Target, a WYL domain-containing protein from Desulfonatronum thiosulfatophilum: MERSLGRLMAKLEACFPEGTLNKLRKIQTLFVSSEKFSKDYSDKEEIIEDLLDAMLQQKVCVIRYHAHGEDQINKFMVEPLHFFEHQGGLYAYVQVPKHGKIITLAVARIIELTVTAQKFDYPEGFELMNTLPWLSGVTTEDPMLVRIRFTRDQARYVKERRWAAEQIIVEEDDGSIILEMRTSGLWEIARWVISWGSDAEVLEPSDLKISLETEINKMNKLCSE

Starting minibinder: GFHFESSTDLAIFALVKLLLENGIDVDSPEVRSEVDEELSPELKERFNQIAVYLQEKFRRRRQ

Predicted starting complex, target first:
């Protein structure tokens, strides 16, 4: 949340009835990590407005969604939970009532959206900021222990942020740090680690190391040809 | 519709919509003094644009 916007919301709390404060808290938990979207959403203006309203009013939506990798449009019900920004694109966490799983949707792939009169409750124990999407693409997978060493050049930056709800920072004598956390989304974590280049080394788990090595070997072959 | 440029726009939009839905005048001295005090010039401009958009949208519903 932009800090000045958070202060404004706190000062305006007295203007709202008690039953509305939960909605204000939801707004306060919306994250902002980018100045502007890199995608153009001018053709999605009404979809974004309706989706935001459904999130705040806790109303079930019916969507038509263009799944990635297939030329197929799926129609299904969703319970919209929260927006997030990732790599310049707008995304939403949604719960699918049919099986109860929380999935990620790209707003750019929503073709149609209809807000229904059905209401839903937020999932029990869901913490909106505890499982950030850039570390995990799907929050319903069993978490694994991840340990990553960062060079001293990046140590301050890494310590300044929360990457997972429960994380431990271990400082090493040489100024490097080890970030320890429980999270999920093996491929998303690997891509995040790659983004640090030689400043990040995966210590655990071995599956993550193997996945990372495989991707680096593919990248090296492309550069060599 | 309103052109969203950032997730900050979404948060401001939600706040203004909530104020209006609860009958709170976004141009009242109480609201304006806090907006003017807390928001940067850039965010204040976005707030004002969103407020105009949503006030007009709510006005048309009453016609």
């Amino acid at each position: 949340m932009e800090r000045s916007l958070g202060r404004l919301m706190a000062k305006l709390e007295a203007c709202f009835p008690e039953g509305t404060l939960n909605k204000l808290r939801k707004i306060q938990t919306l994250f902002v990590s980018s100045e502007k979207f890199s995608k153009d959403y001018s053709d999605k203006e009404e979809i974004i407005e309706d989706l935001l309203d459904a999130m705040l009013q806790q109303k079930v939506c019916v969507i038509r969604y263009h799944a990635h990798g297939e030329d197929q449009i799926n129609k299904f019900m969703v319970e919209p939970l929260h927006f997030f920004e990732h790599q310049g694109g707008l995304y939403a966490y949604v719960q699918v009532p049919k099986h109860g799983k929380i999935i990620t949707l790209a707003v750019a792939r929503i073709i149609e959206l209809t807000v229904t009169a059905q209401k839903f409750d937020y999932p029990e124990g869901f913490e909106l900021m505890n499982t950030l999407p850039w570390l995990s693409g799907v929050t319903t997978e069993d978490p694994m222990l991840v340990r990553i060493r960062f060079t001293r050049d990046q140590a301050r930056y890494v310590k300044e942020r929360r990457w997972a709800a429960e994380q431990i920072i271990v400082e090493e004598d040489d100024g490097s740090i080890i970030l320890e956390m429980r999270t999920s989304g093996l491929w998303e974590i690997a891509r995040w680690v790659i983004s640090w280049g030689s400043d990040a080394e995966v210590l655990e788990p071995s599956d993550l190391k193997i996945s990372l090595e495989t991707e680096i070997n593919k990248m090296n072959k492309l550069c060599s040809e | 519709g309103f052109h969203f440029e950032s997730s900050t726009d979404l948060a401001i939009f939600a706040l203004v919509k909530l104020l209006l839905e609860n009958g709170i005048d976004v141009d009242s001295p109480e609201v304006r003094s806090e907006v003017d005090e807390e928001l940067s010039p850039e965010l204040k401009e976005r707030f004002n644009q969103i407020a105009v958009y949503l006030q007009e949208k709510f006005r048309r519903r009453r016609q």

All structures and outcomes below were computed by structure prediction, not measured, and real binding may differ.

## Mutant 1

Swapped into the starting design, the first parent, p.Leu10Ala and p.Leu19Phe impaired predicted binding. Leu10, in the binder's first helix, had packed against target Phe83 and Leu90; alanine lost both and touched Phe31 and Leu52 instead. Phe19 kept target Phe16 and added Leu12. Shortening residue 10 probably left a hydrophobic pocket underfilled, though the mutations were not separated. Neither was kept.

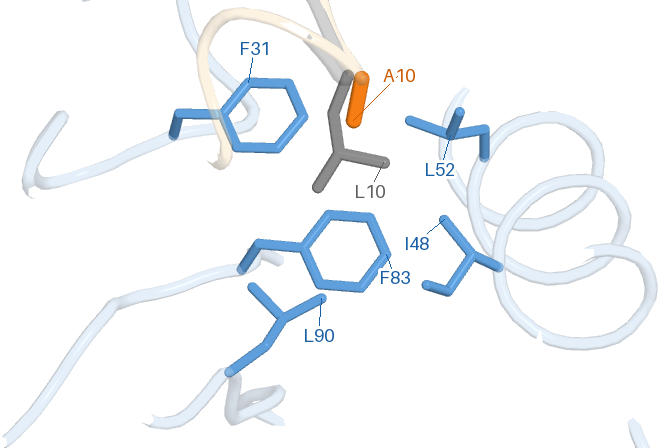
p.Leu10Ala near target Phe31, Phe83 and Leu90, with the old side chain gray, the new one orange and target residues blue. These views use one predicted model apiece and draw its polar contacts as dashes; only those that persist from model to model count as bonds in the text.

## Mutant 2

Against the parent, p.Ser7Thr with p.Glu30Arg was predicted to bind better. Ser7, in the first helix, had hydrogen-bonded to the backbone of target Phe31. Thr7 bonded to the Ser33 and Ser34 backbone instead and packed against Phe31 and Phe37, plausibly helped by its extra methyl group. In the second helix, Arg30 reached target Cys15, where glutamate had made no lasting contact. Either could have helped, and this mutant became the parent.

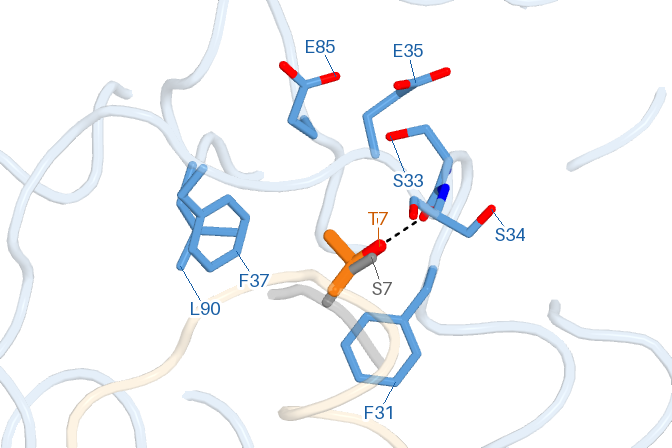
p.Ser7Thr beside target Phe31, Ser33, Ser34 and Phe37.

## Mutant 3

With p.Glu38Val and p.Tyr53Arg, the modelled grip on the target was about the same. Val38 still lay against target Arg7, Leu8 and Lys11 but gave up glutamate's salt bridges to Arg7 and Lys11. In the third helix, Arg53 replaced a hydrogen bond to target Glu45 with salt bridges to Glu45 and Glu49. Gains and losses may have cancelled, or neither mattered much. The parent stayed.

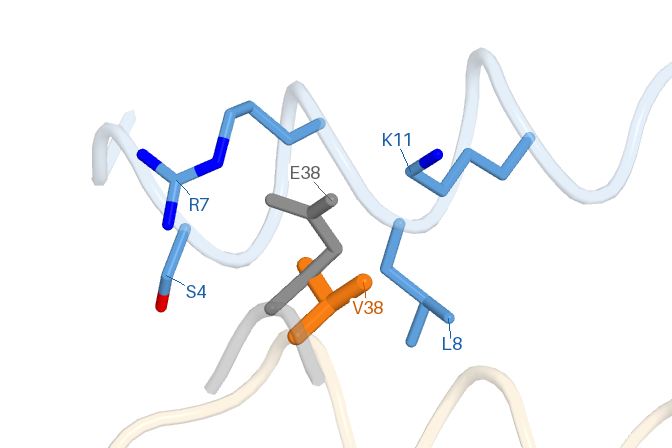
p.Glu38Val facing target Arg7, Leu8 and Lys11.

## Mutant 4

Introducing p.Thr7Tyr and p.Glu37Trp weakened predicted binding. Tyr7 reached target Phe83, Phe84, Glu85 and Leu90 and bonded to the Leu30 and Phe83 backbone, but lost threonine's bonds to Ser33 and Ser34 and its Phe37 contact. Trp37 only grazed target Lys11, formerly a salt-bridge partner. The wider reach of the ring apparently did not repay these losses, and both mutations were dropped.

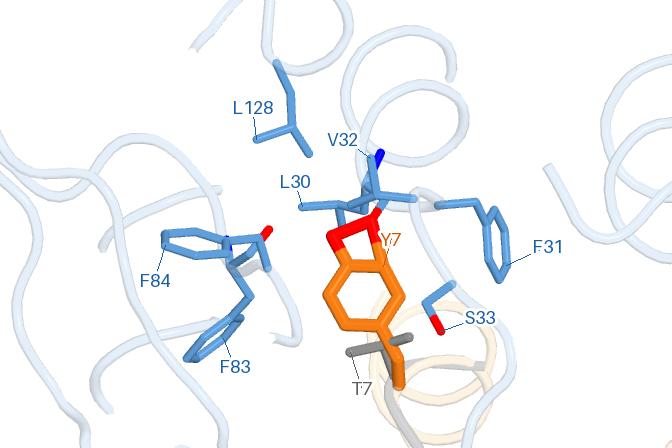
p.Thr7Tyr among target Leu30, Phe31, Ser33, Phe83 and Phe84.

## Mutant 5

The pair p.Phe4Asp and p.Phe13Tyr came out worse than the parent in predicted binding. Phe4, in the binder's opening loop, had rested on target Glu45 and Ile48, whereas aspartate merely brushed Phe37. Tyr13 added a hydrogen bond to target Glu49 and packing on Leu52. The likelier cost was trading a hydrophobic ring for a negative charge beside an acidic helix. The parent was retained.

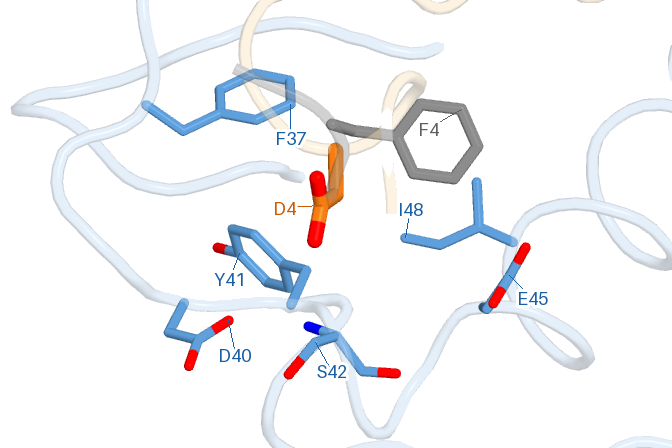
p.Phe4Asp near target Phe37, Glu45 and Ile48.

## Mutant 6

With p.Phe4Tyr and p.Leu10Lys, the binder was expected to hold the target far worse. The model could not place it reliably, so no new contacts could be read. Leu10 had sat among target Phe31, Ile48, Phe83 and Leu90, where burying a charged lysine would probably be costly. A contribution from the hydroxyl added at binder position 4 could not be excluded. Both were discarded.

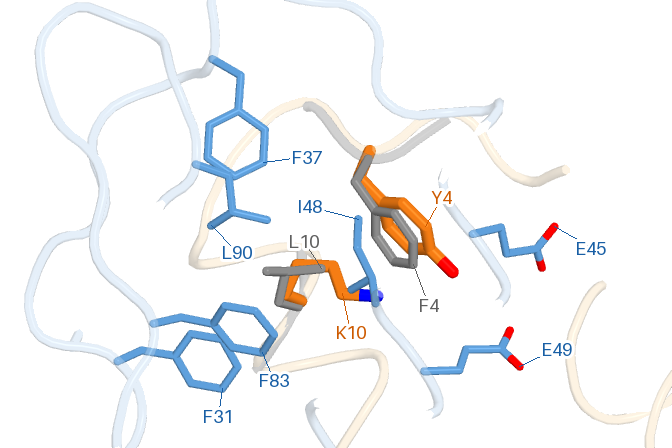
p.Leu10Lys and p.Phe4Tyr with target Phe31, Glu45, Ile48, Phe83 and Leu90.

## Mutant 7

Placed in the parent, p.Glu5Pro and p.Lys57Arg left predicted binding essentially unchanged. Pro5 preserved the loop's backbone hydrogen bond with target Phe37, and Arg57 formed the same salt bridges to target Glu45 and Glu49 as lysine had. Each residue seemed able to do its predecessor's job, and the parent stood.

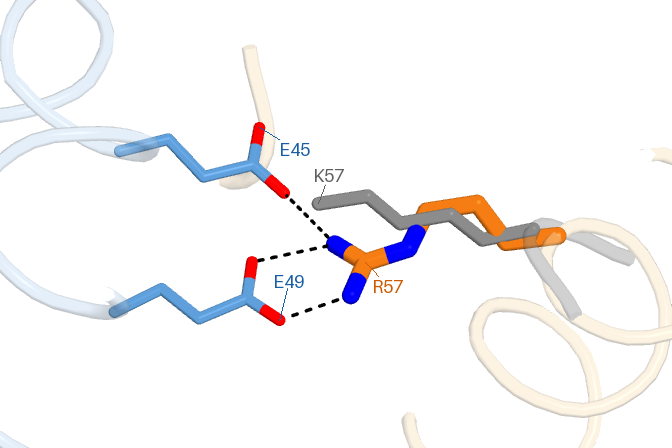
p.Lys57Arg opposite target Glu45 and Glu49.

## Mutant 8

Relative to the parent, p.Ala11Leu with p.Glu34Arg was computed to bind worse. Leu11 kept target Phe31 and exchanged Met1 for Leu5 and Ile27, while the binder's Thr7 lost its packing on Phe31. Arg34 stayed against target Lys11 and Leu12 without the salt bridge to Lys11. Crowding by the larger leucine was one possible cause, but neither mutation was isolated. Neither went forward.

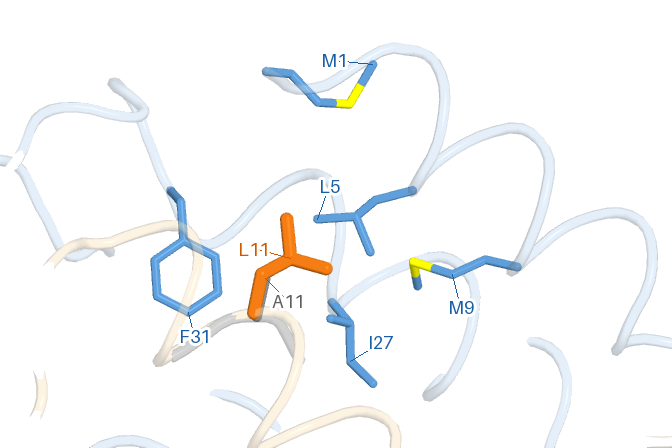
p.Ala11Leu near target Met1, Leu5, Ile27 and Phe31.

## Mutant 9

Carrying p.Val31Phe and p.Glu38Met, the binder had a weaker modelled grip. Phe31, in the binder's second helix, packed against target Leu12, which valine had hardly reached. Met38 retained packing on target Arg7, Leu8 and Lys11 but made no salt bridges. Mutant 3 had lost those bridges without a net penalty, so these contacts did not clearly explain the decline. The parent stayed.

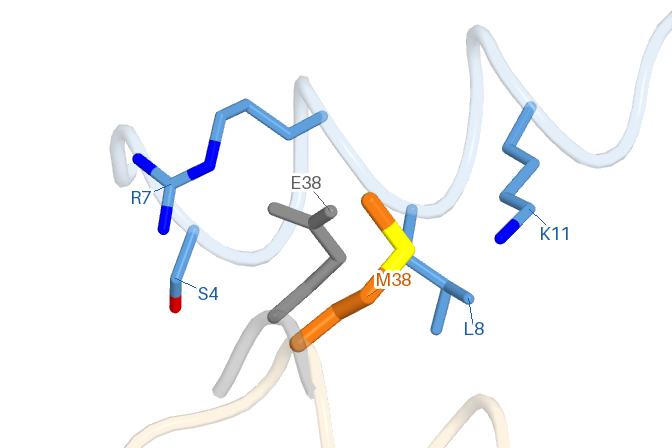
p.Glu38Met alongside target Arg7, Leu8 and Lys11.

## Mutant 10

Swapping in p.Arg30Asp and p.Glu34Lys did not appreciably alter predicted binding. Asp30 had only a marginal contact with target Cys15, and Lys34 still packed on target Lys11 and Leu12 while losing the salt bridge. Tolerance of both charge reversals suggested that charge mattered little here, pointing indirectly to Thr7 in mutant 2 and Leu11 in mutant 8. The parent was kept.

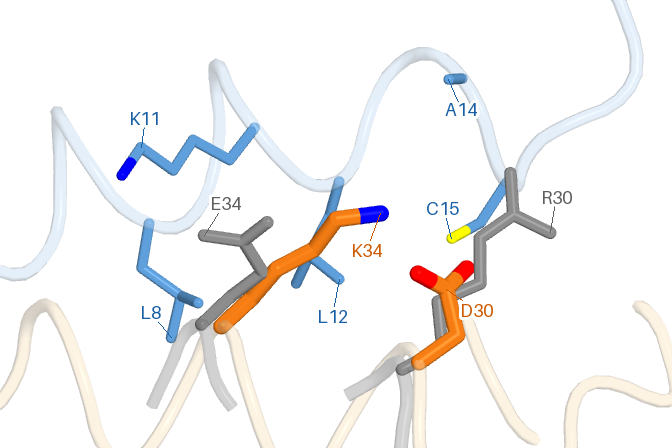
p.Glu34Lys and p.Arg30Asp near target Lys11, Leu12 and Cys15.

## Mutant 11

Compared with the parent, p.Leu10Ala plus p.Lys57Asn gave poorer predicted binding. Ala10 kept target Phe31 but lost Ile48, Phe83 and Leu90. The short, neutral Asn57 made no stable contact where lysine had bridged target Glu45 and Glu49. Both losses could have counted, and the result agreed with mutant 1 in suggesting that the pocket needed leucine's bulk. Both mutations were dropped.

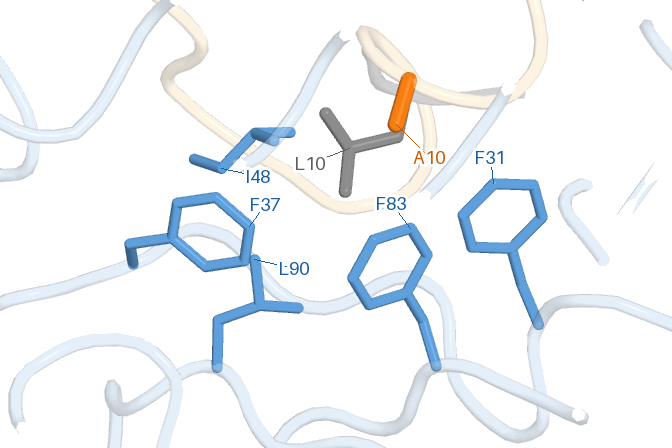
p.Leu10Ala amid target Phe31, Ile48, Phe83 and Leu90.

## Mutant 12

With p.Glu34Met and p.Glu38Ser, the binder was expected to grip about as well as before. Met34 added target Cys15 to its packing on Lys11 and Leu12, while Ser38 touched only Arg7 and Leu8. Both residues lost their salt bridges, which suggested that these were dispensable or offset by new packing, such as binder Phe47 on target Leu8. The parent remained.

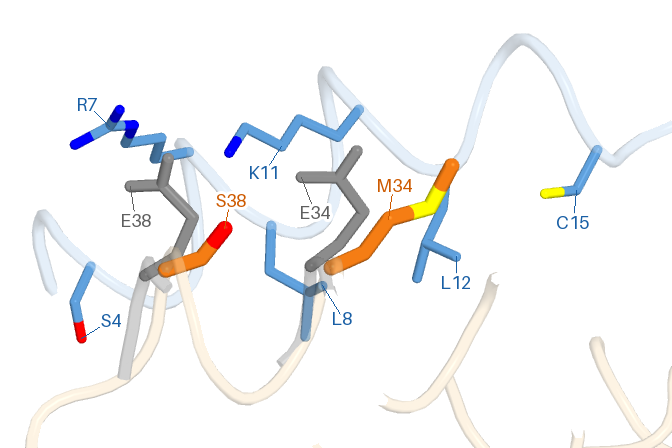
p.Glu38Ser and p.Glu34Met along target Arg7, Leu8, Lys11, Leu12 and Cys15.

## Mutant 13

Introduced together, p.Tyr53His and p.Lys57Met boosted predicted binding. His53 packed against and hydrogen-bonded to target Glu45, as tyrosine had. Met57 gave up the salt bridges to target Glu45 and Glu49 and scarcely touched either, while binder Phe13 regained packing on target Leu52. The contacts offered little explanation, though the smaller ring may have fitted better. This mutant became the parent.

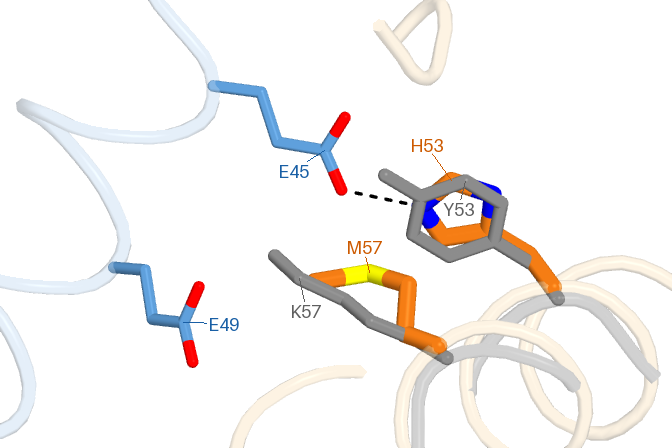
p.Lys57Met and p.Tyr53His opposite target Glu45 and Glu49.

## Mutant 14

Against the new parent, p.Asn22Met with p.Arg30Ile was predicted to bind worse. Asn22, at the end of the first helix, had packed on target Phe16 and Pro17 and hydrogen-bonded to Thr20; methionine only packed on Thr20. Ile30 kept target Cys15 and added Phe16. The longer residue 22 may have fitted poorly, though isoleucine could also have been responsible. Neither was kept.

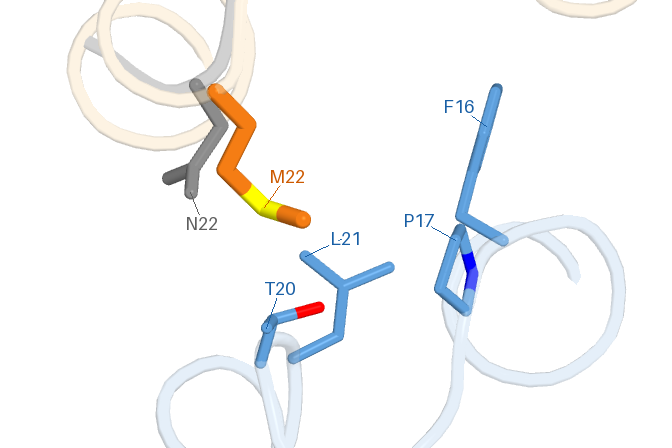
p.Asn22Met beside target Phe16, Pro17 and Thr20.

## Mutant 15

With p.Lys17Glu and p.Glu42Asp, the modelled grip was about the same. Lys17, in the first helix, had formed salt bridges with target Glu49 and Asp53, whereas glutamate put a like charge near Glu49. Asp42 lost the salt bridge to target Lys36. The contacts did not account for this tolerance, although water can screen charges at an interface's edge. The parent stood.

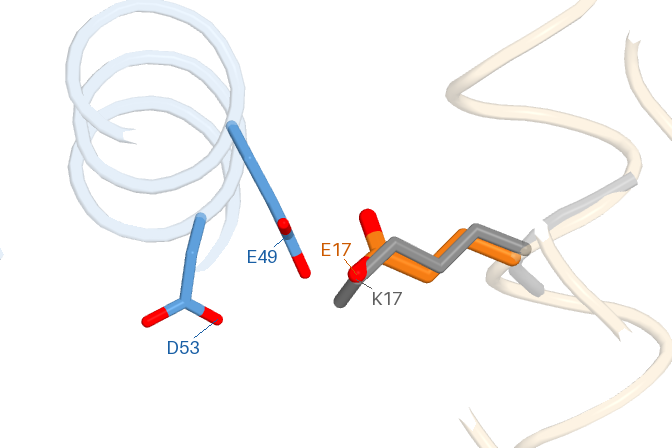
p.Lys17Glu near target Glu49 and Asp53.

## Mutant 16

Swapped into the parent, p.Met57Lys and p.Arg62Ala strengthened predicted binding. The restored Lys57 formed salt bridges with target Glu45, Glu46 and Glu49, where methionine had made only glancing contact. Binder residue 62 had no persistent target contact in either form. Lysine facing the acidic patch was the likelier source of the gain, which also hinted that His53 had driven mutant 13. Both mutations were carried forward.

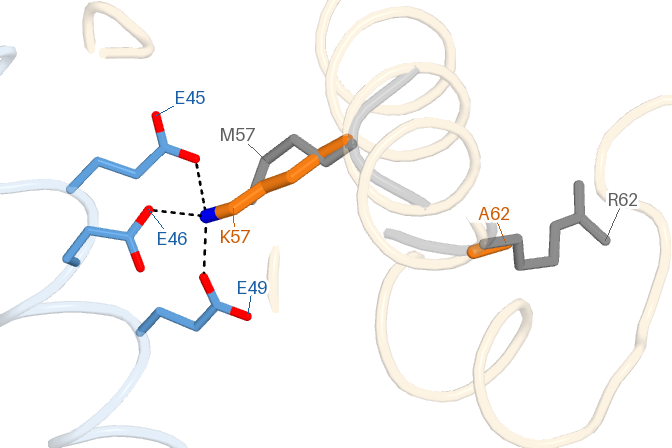
p.Met57Lys and p.Arg62Ala, shown with target Glu45, Glu46 and Glu49.

## Mutant 17

Relative to the parent, p.Thr7His with p.Thr8Arg was computed to bind far worse. His7 spread onto target Phe83, Phe84, Glu85 and Leu90 but lost the backbone bond to Ser34, and binder Leu10 lost Ile48 and Phe83. Arg8 packed on target Glu2, which threonine had only skimmed. As in mutant 4, a ring at position 7 seemed too bulky, here perhaps displacing Leu10, though Arg8 may have contributed. Both were discarded.

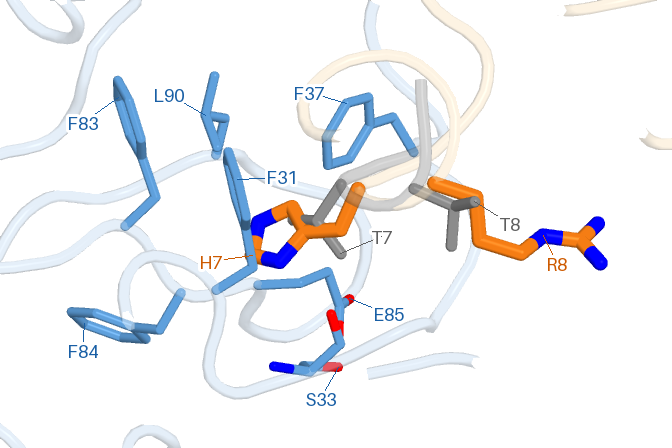
p.Thr7His and p.Thr8Arg with target Phe31, Ser33, Phe37, Phe83 and Leu90.

## Mutant 18

With p.Asn22Ser and p.Phe58Met, the binder's predicted hold was about the same. Ser22 kept target Phe16 but lost Pro17 and the hydrogen bond to Thr20, so losing that bond was unlikely to explain mutant 14 by itself. Binder residue 58 made no lasting target contact before or after. The parent was retained.

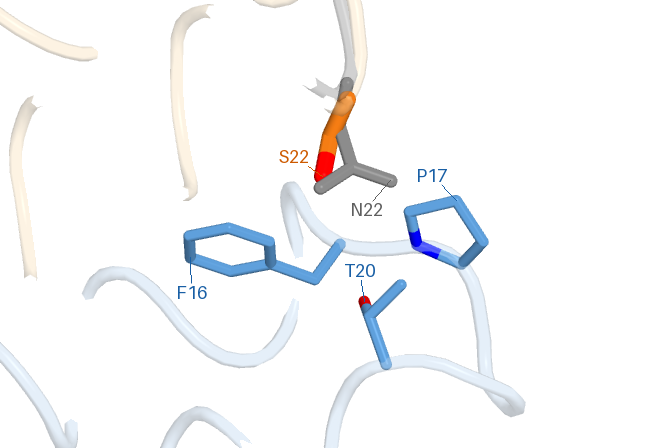
p.Asn22Ser near target Phe16, Pro17 and Thr20.

## The best design

Mutant 16 was the best overall, with far better predicted binding than the start and a confidently modelled interface. It carried p.Ser7Thr, p.Glu30Arg, p.Tyr53His and p.Arg62Ala.

Final sequence: GFHFESTTDLAIFALVKLLLENGIDVDSPRVRSEVDEELSPELKERFNQIAVHLQEKFRRRAQ

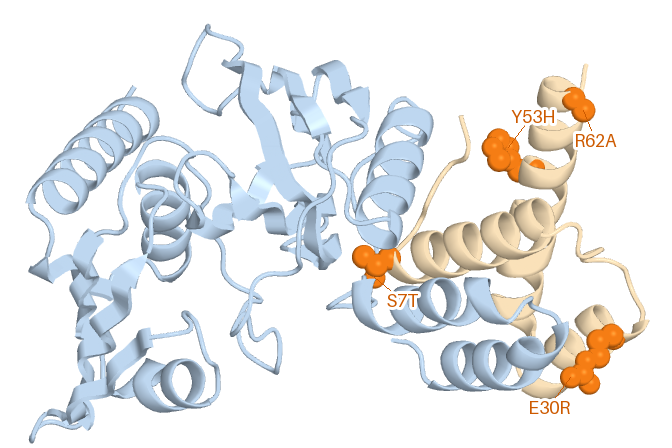
The final complex, with the target pale blue, the binder pale orange and the side chains that differ from the start as orange spheres.

## What the predictions favored

The predictions favored a closely fitted hydrophobic core along the binder's opening loop and first helix. This meant phenylalanine at position 4 against target Phe37, Glu45 and Ile48; a compact threonine at 7, bonded to the target's Ser33 and Ser34 backbone; and leucine at 10 among target Phe31, Phe37, Ile48, Phe83 and Leu90. Binder Ala11, Phe13, Ala14, Leu15, Leu18 and Leu19 extended this surface, though Ala14, Leu15 and Leu18 were never varied.

Facing the target's acidic Glu45, Glu46 and Glu49, the predictions favored histidine at binder position 53 and lysine at 57, where arginine had served equally in an earlier parent. Charges at binder positions 17, 30, 34, 38 and 42 appeared more flexible, and position 22 accepted asparagine or serine.

Since mutations came in pairs, the cautions were inferences: avoid rings at binder position 7, alanine or lysine at 10 and aspartate at 4, and be wary of added bulk at 11, 22 and 31.